# Designing a nanobody against pyocin activator protein PrtN

The target is pyocin activator protein PrtN from Alphaproteobacteria.

Target sequence: MGTQETSDTLWMLMARYRGAATIPLETVCQDHFGGMLVKVFLRKHADGEINLPVIRMTESQKAPRYVHVSDLARYIDKRHREAEKEAR

Starting nanobody, numbered sequentially along the chain: QVQLQESGGGLVQAGGSLRLSCAKSGRTFSTVGMGWFRQAPGKEREFVAAINWIRGSTNYADSVKGRFTILRDKGMNTAYLQMNSLEPEDTAVYYCAAVLRPPGSPRLLVFWGQGTQVTVSS

In silico complex, binder last:
Amino acid sequence: MGTQETSDTLWMLMARYRGAATIPLETVCQDHFGGMLVKVFLRKHADGEINLPVIRMTESQKAPRYVHVSDLARYIDKRHREAEKEAR
Amino acid sequence: QVQLQESGGGLVQAGGSLRLSCAKSGRTFSTVGMGWFRQAPGKEREFVAAINWIRGSTNYADSVKGRFTILRDKGMNTAYLQMNSLEPEDTAVYYCAAVLRPPGSPRLLVFWGQGTQVTVSS
Repeated sequence: MGTQETSDTLWMLMARYRGAATIPLETVCQDHFGGMLVKVFLRKHADGEINLPVIRMTESQKAPRYVHVSDLARYIDKRHREAEKEAR
Repeated sequence: QVQLQESGGGLVQAGGSLRLSCAKSGRTFSTVGMGWFRQAPGKEREFVAAINWIRGSTNYADSVKGRFTILRDKGMNTAYLQMNSLEPEDTAVYYCAAVLRPPGSPRLLVFWGQGTQVTVSS
């Protein structure tokens, strides 16, 4: 696993999101999951189909959900590596 | 324990130059990248430049290409931002950011400097 590749992805995400450490889940779904509805994302996440950590800042069931940019960078790079292996 | 020490800001006339420095000290976390963001009054924070620590490859915001150069000194764990042909629109607080990897961890952490003011007078 190349940390330098993840670093490049992380810098691009930070540039896109103006240095924010976390990104609202709705924004992640729109920008990186083709506009997937949050409820669809959460179902796939619960089923294990999307292995991307989701953060709630408080214990409330109504708390907004976020994704940490470091986790998103790792997820993107992992999916990239999987696609490369399948194309061989 | 990880500290970023920024320097090099100040007041300069339009057309002038400044060189910012950002030195990492503290724990033995590996440096994987360093860069700068800036925020001017009344504007959103924006990316300026970054450098990949191992490969040395660089990325720049369009607004600074050709005028700013980011450099690294691996031995000093220091990044530099050479800012030439400065314009009043470059006036901002410049924040260093470092992407670091703790030993034995695949997780990358981002550390921020305190910010340094750059003011370009017309």

Every structure and every effect on binding described here comes from computation, not from measurement.

## The binder's CDR loops

What happens when the binder's G35, in CDR1, is mutated to give G35E? Predicted affinity falls sharply. The glycine only grazes the target's W11, and with glutamate in its place the complex cannot be modelled with confidence. There are therefore no new contacts to read, but a long, charged side chain probably finds no room beside the tryptophan ring. The starting design remains the current lead.

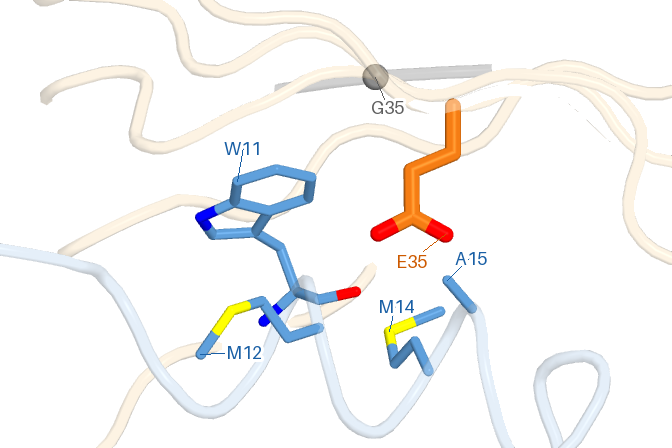
G35E with target residues W11, M12, M14 and A15; in the close-ups, the old side chain is gray, the new one orange and the target's residues blue. Throughout, dashed lines are the polar contacts of just the one model drawn; a bond that most other predictions lack is treated as absent in the text.

How does I54S, in CDR2, fare? Predicted binding is essentially unchanged. Isoleucine rests against the target's Q4, whereas serine makes a hydrogen bond to the neighbouring E5. A packing contact has been traded for a polar one, apparently of similar worth, and the current lead keeps its isoleucine.

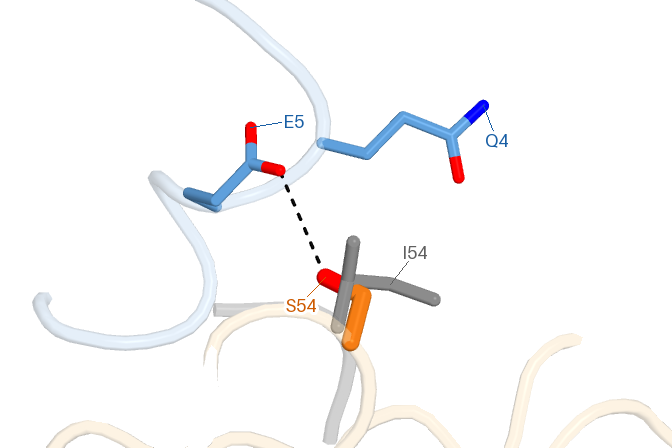
I54S with target residues Q4 and E5.

Moving to CDR3, what does R107S do? It is predicted to be tolerated, with no gain, and is not carried forward. The arginine only brushes the target's H68, and serine makes no lasting contact with the target. So little is at stake in this model that even removing a positive charge seems to go unnoticed.

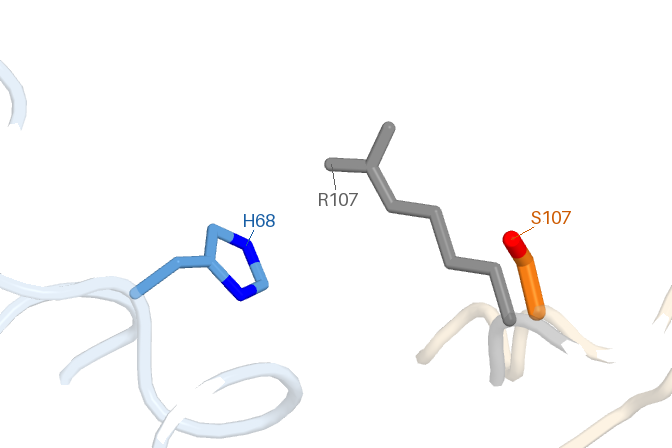
R107S with target residue H68.

What is the effect of adding a methyl group in CDR1, with G33A? The mutation is predicted to weaken binding and is dropped. Glycine lies lightly against the target's S7 and W11. Alanine keeps only the faint contact with W11, while the binder's F47 gains packing on that same ring. These small changes do not clearly explain the loss, though the site may need glycine's small size or backbone freedom.

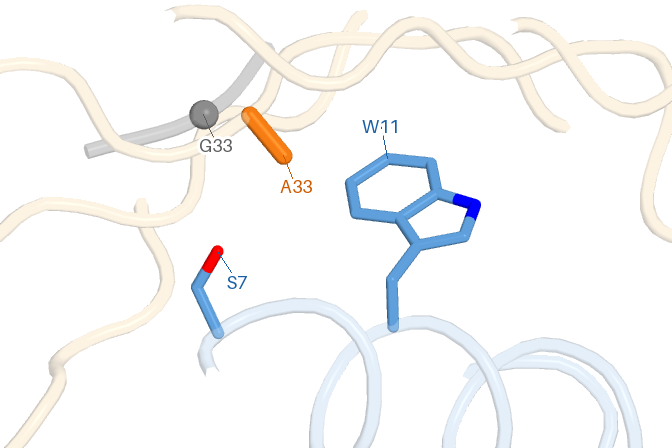
G33A with target residues S7 and W11.

And next door, what about V32L? This mutation is expected to enhance affinity. Valine packs against the target's S7, while leucine holds that contact and also reaches T3, a helical turn away. The extra carbon probably lets it cover more of the helix without bringing in a polar group that needs a partner. The V32L design becomes the current lead.

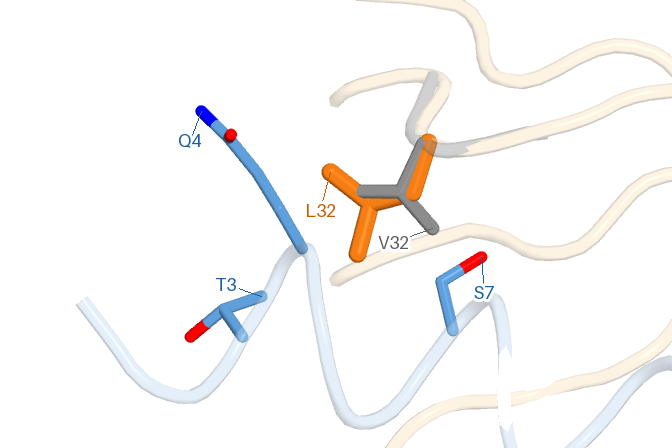
V32L with target residues T3, Q4 and S7.

How does position 35 respond to a smaller change, G35A? The design scores far below the current lead, and glycine stays. Alanine turns a glancing contact with the target's W11 into real packing, and the binder's W112 picks up the target's M14. However, the binder's F37 loses target A15, and its L108 loses target S7. With glutamate also faring badly, the likely reading is that even a methyl group here disturbs how the helix sits. A new contact can cost more than it brings.

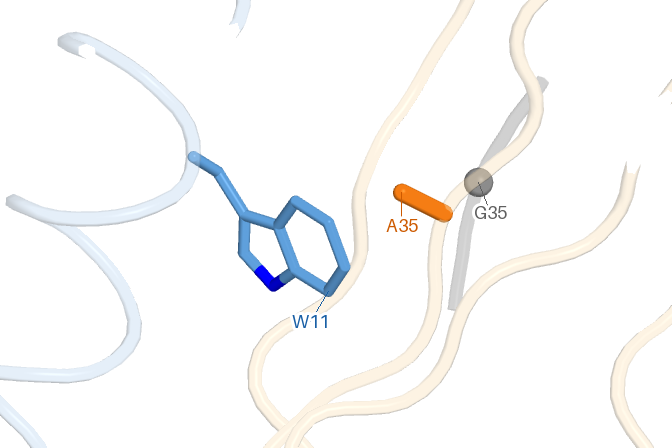
G35A with target residue W11.

## Along the target's N-terminal helix

What does an aromatic ring do in CDR3, with L108Y? It is predicted to be severely damaging. Leucine packs against the target's T6, S7 and L10, and makes a backbone hydrogen bond to its S70. Tyrosine packs on T6 and hydrogen bonds to it but gives up the rest, and the binder's R101 also comes away from target T3. The larger, flat ring probably cannot settle where leucine does, which unseats the loop. L108 is retained.

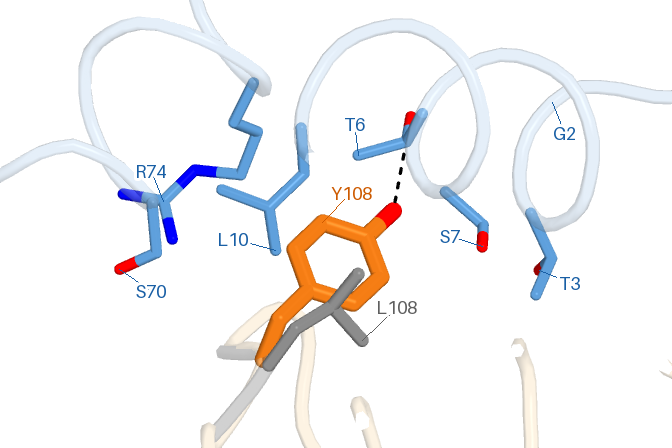
L108Y with target residues including T6, S7, L10 and S70.

What follows from V99L, also in CDR3? Predicted affinity drops steeply, so the mutation is set aside. Valine nestles against the target's S7, L10 and W11, but the leucine variant yields no reliable model of the complex. The same swap helped at position 32. Here the space is probably tighter, suiting a short side chain that branches close to the backbone.

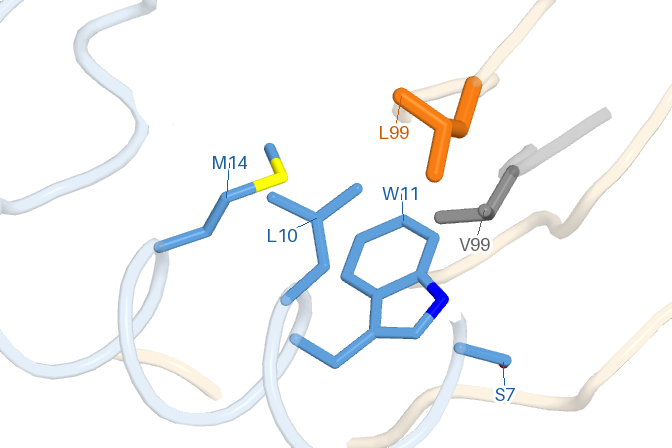
V99L with target residues S7, L10, W11 and M14.

Back in CDR1, how does L32H compare with the current lead? It is expected to reduce affinity, and leucine stays. The packing against the target's T3 and S7 disappears, leaving a backbone hydrogen bond to S7. Taken together, valine, leucine and histidine suggest that this position rewards nonpolar coverage of the helix, which a polar ring does not supply.

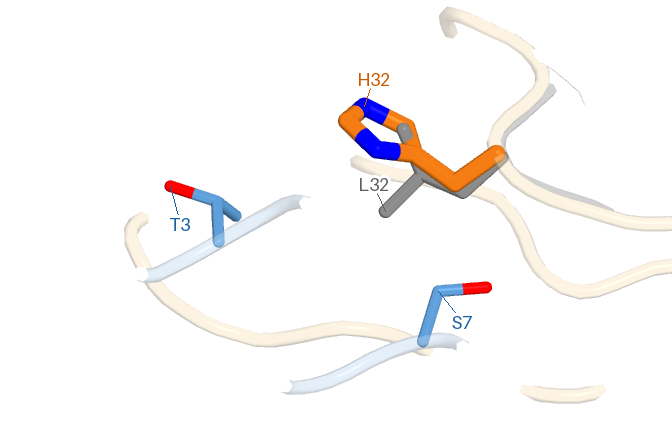
L32H with target residues T3 and S7.

What does A97F bring to the base of CDR3? It is predicted to weaken binding greatly and is discarded. Alanine packs on the target's W11, whereas phenylalanine meets M14 instead, and the whole binder shifts. The binder's L32 slides from target T3 and S7 to T6, its F47 gains target M12, and its F37 loses W11. The ring seems too bulky to fit beside the tryptophan without displacing its neighbours.

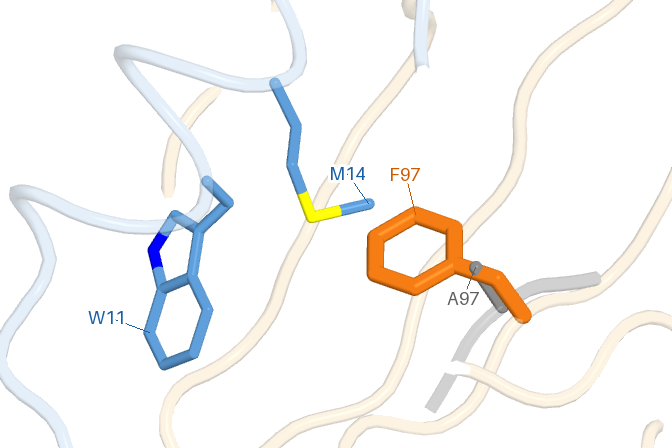
A97F with target residues W11 and M14.

## CDR2 and the target's D8, W11 and M12

What about a large ring in CDR2, with N59W? This mutation is predicted to be advantageous. Asparagine packs only against the target's M12, while tryptophan spreads across D8, W11 and M12. Farther off, the binder's R45 gains a hydrogen bond to the backbone of target R18. Unlike position 97, this site appears to have room for a broad side chain to bury more of the helix surface. N59W joins V32L in the current lead.

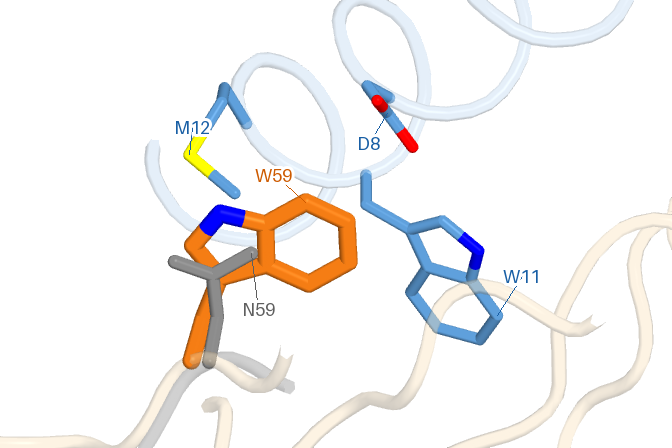
N59W with target residues D8, W11 and M12.

Does I54M make a difference? The design scores about level with the current lead, and the mutation is not taken up. Methionine packs against the target's Q4 just as isoleucine does. Its longer, more flexible chain finds no new partner, which probably explains why so little changes.

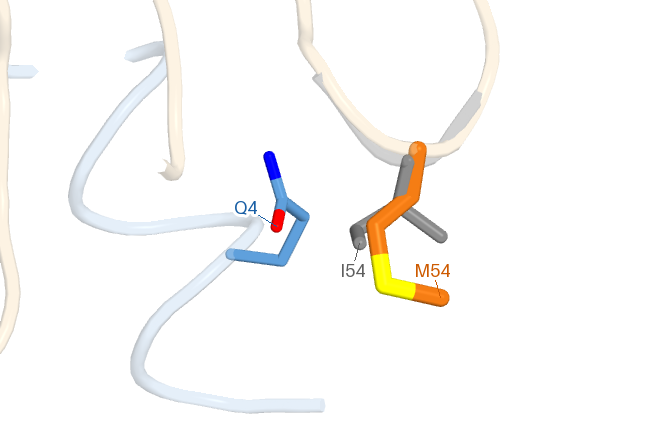
I54M with target residue Q4.

What comes of A50V, also in CDR2? It is predicted to be tolerated, but brings no benefit, so alanine stays. Both side chains pack on the target's W11. With valine, the binder's W59 loses target D8 and its R45 loses the hydrogen bond to the R18 backbone, yet these losses have no evident cost. This side of the tryptophan seems to allow a little extra bulk.

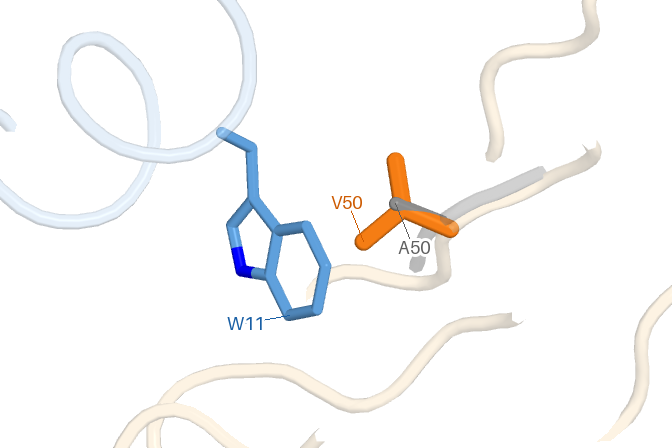
A50V with target residue W11.

## CDR3 and the edges of the interface

What happens when a hydroxyl replaces a methyl group, in V99T? Predicted affinity rises. Valine packs on the target's S7, L10 and W11. Threonine keeps the packing on L10 and W11 and forms hydrogen bonds to S7 and W11, while the binder's F47 gains packing on W11. Threonine has nearly the shape of valine, so it probably fits where leucine does not, and its hydroxyl finds partners already in place. V99T is added to the current lead.

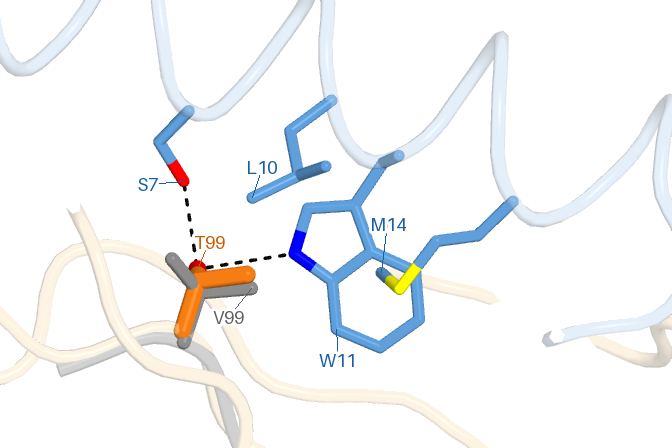
V99T with target residues S7, L10, W11 and M14.

How does a negative charge in CDR3 fare, with P106D? Predicted affinity hardly moves, and proline is kept. Proline just skims the target's R74, and aspartate skims both R74 and T3 without forming a salt bridge. Elsewhere, the binder's F37 loses packing on target A15, and its N52 on target Q4. Opposite charges in loose proximity seem to offer little.

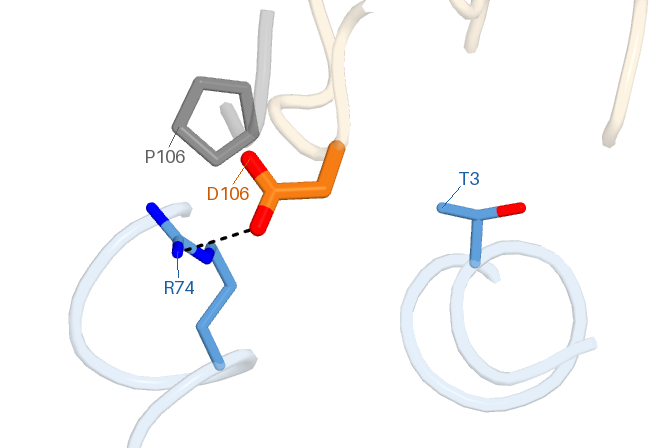
P106D with target residues T3 and R74.

In CDR2, what does this round's mutation, I54T, do? It is predicted to be neutral and is not carried forward. Threonine packs on the target's Q4, as isoleucine does, and adds a hydrogen bond to it, but the binder's R55 loses its salt bridge with target D8. The gain and loss may cancel. With serine and methionine also making no difference, position 54 looks permissive.

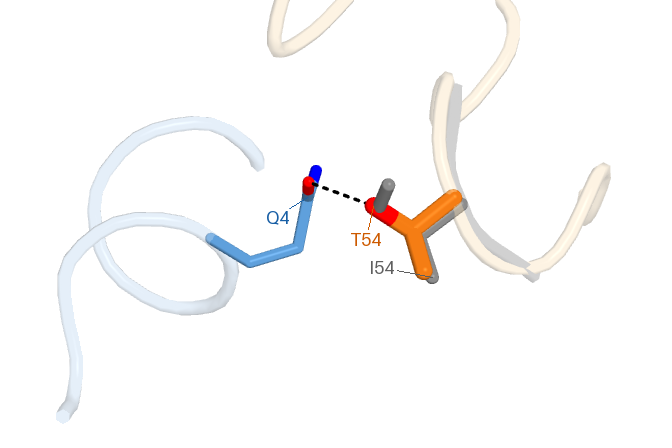
I54T with target residue Q4.

And what of R107H, in CDR3? Predicted binding stays about the same, so arginine remains. In the current lead, the arginine packs on the target's S70 and forms a salt bridge with D71, but also lies near the positively charged R74. Histidine exchanges all of this for a hydrogen bond to R74. Relief from repulsion may offset the lost salt bridge, though the earlier serine result suggests that this position simply matters little.

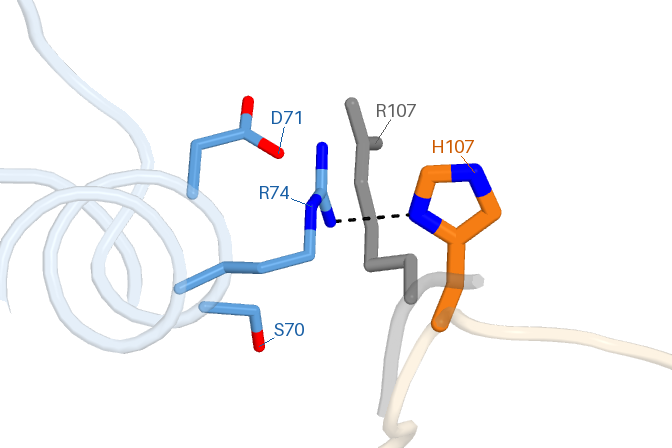
R107H with target residues S70, D71 and R74.

## The complex as a whole

The best design carries V32L, N59W and V99T. It scores far above the starting nanobody, and its interface is predicted with confidence.

Final sequence: QVQLQESGGGLVQAGGSLRLSCAKSGRTFSTLGMGWFRQAPGKEREFVAAINWIRGSTWYADSVKGRFTILRDKGMNTAYLQMNSLEPEDTAVYYCAATLRPPGSPRLLVFWGQGTQVTVSS

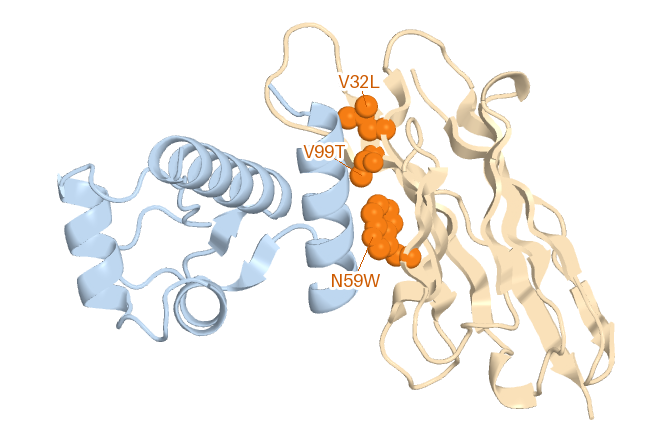
The whole final complex, with the target in pale blue, the binder in pale orange and the side chains that differ from the start as orange spheres.

So what does PrtN want from a binder? The predictions favor a close fit along the target's helix from T3 to A15, centred on W11. The binder's F37, F47, A50, A97 and T99 surround that tryptophan. The preferred pattern is glycine at 33 and 35, a small side chain at 97, alanine or valine at 50, and at 99 a short, branched threonine that hydrogen bonds to target S7 and W11.

Away from that snug centre, the predictions favor broader coverage: leucine at binder position 32 over target T3, Q4 and S7, and tryptophan at 59 over target D8 and M12. Leucine at 108 links the target's T6, S7 and L10 with its S70. The final model also has salt bridges from binder E44 to target R18 and from binder R55 to target D8, although neither binder residue is varied in these rounds. Binder positions 54, 106 and 107 accept the substitutions tried without any predicted gain.

The changes to avoid, according to the predictions, are added bulk at binder positions 33, 35, 97 and 99, histidine at 32 and tyrosine at 108. A new hydrogen bond appears most useful when the packing and polar contacts around it are largely preserved.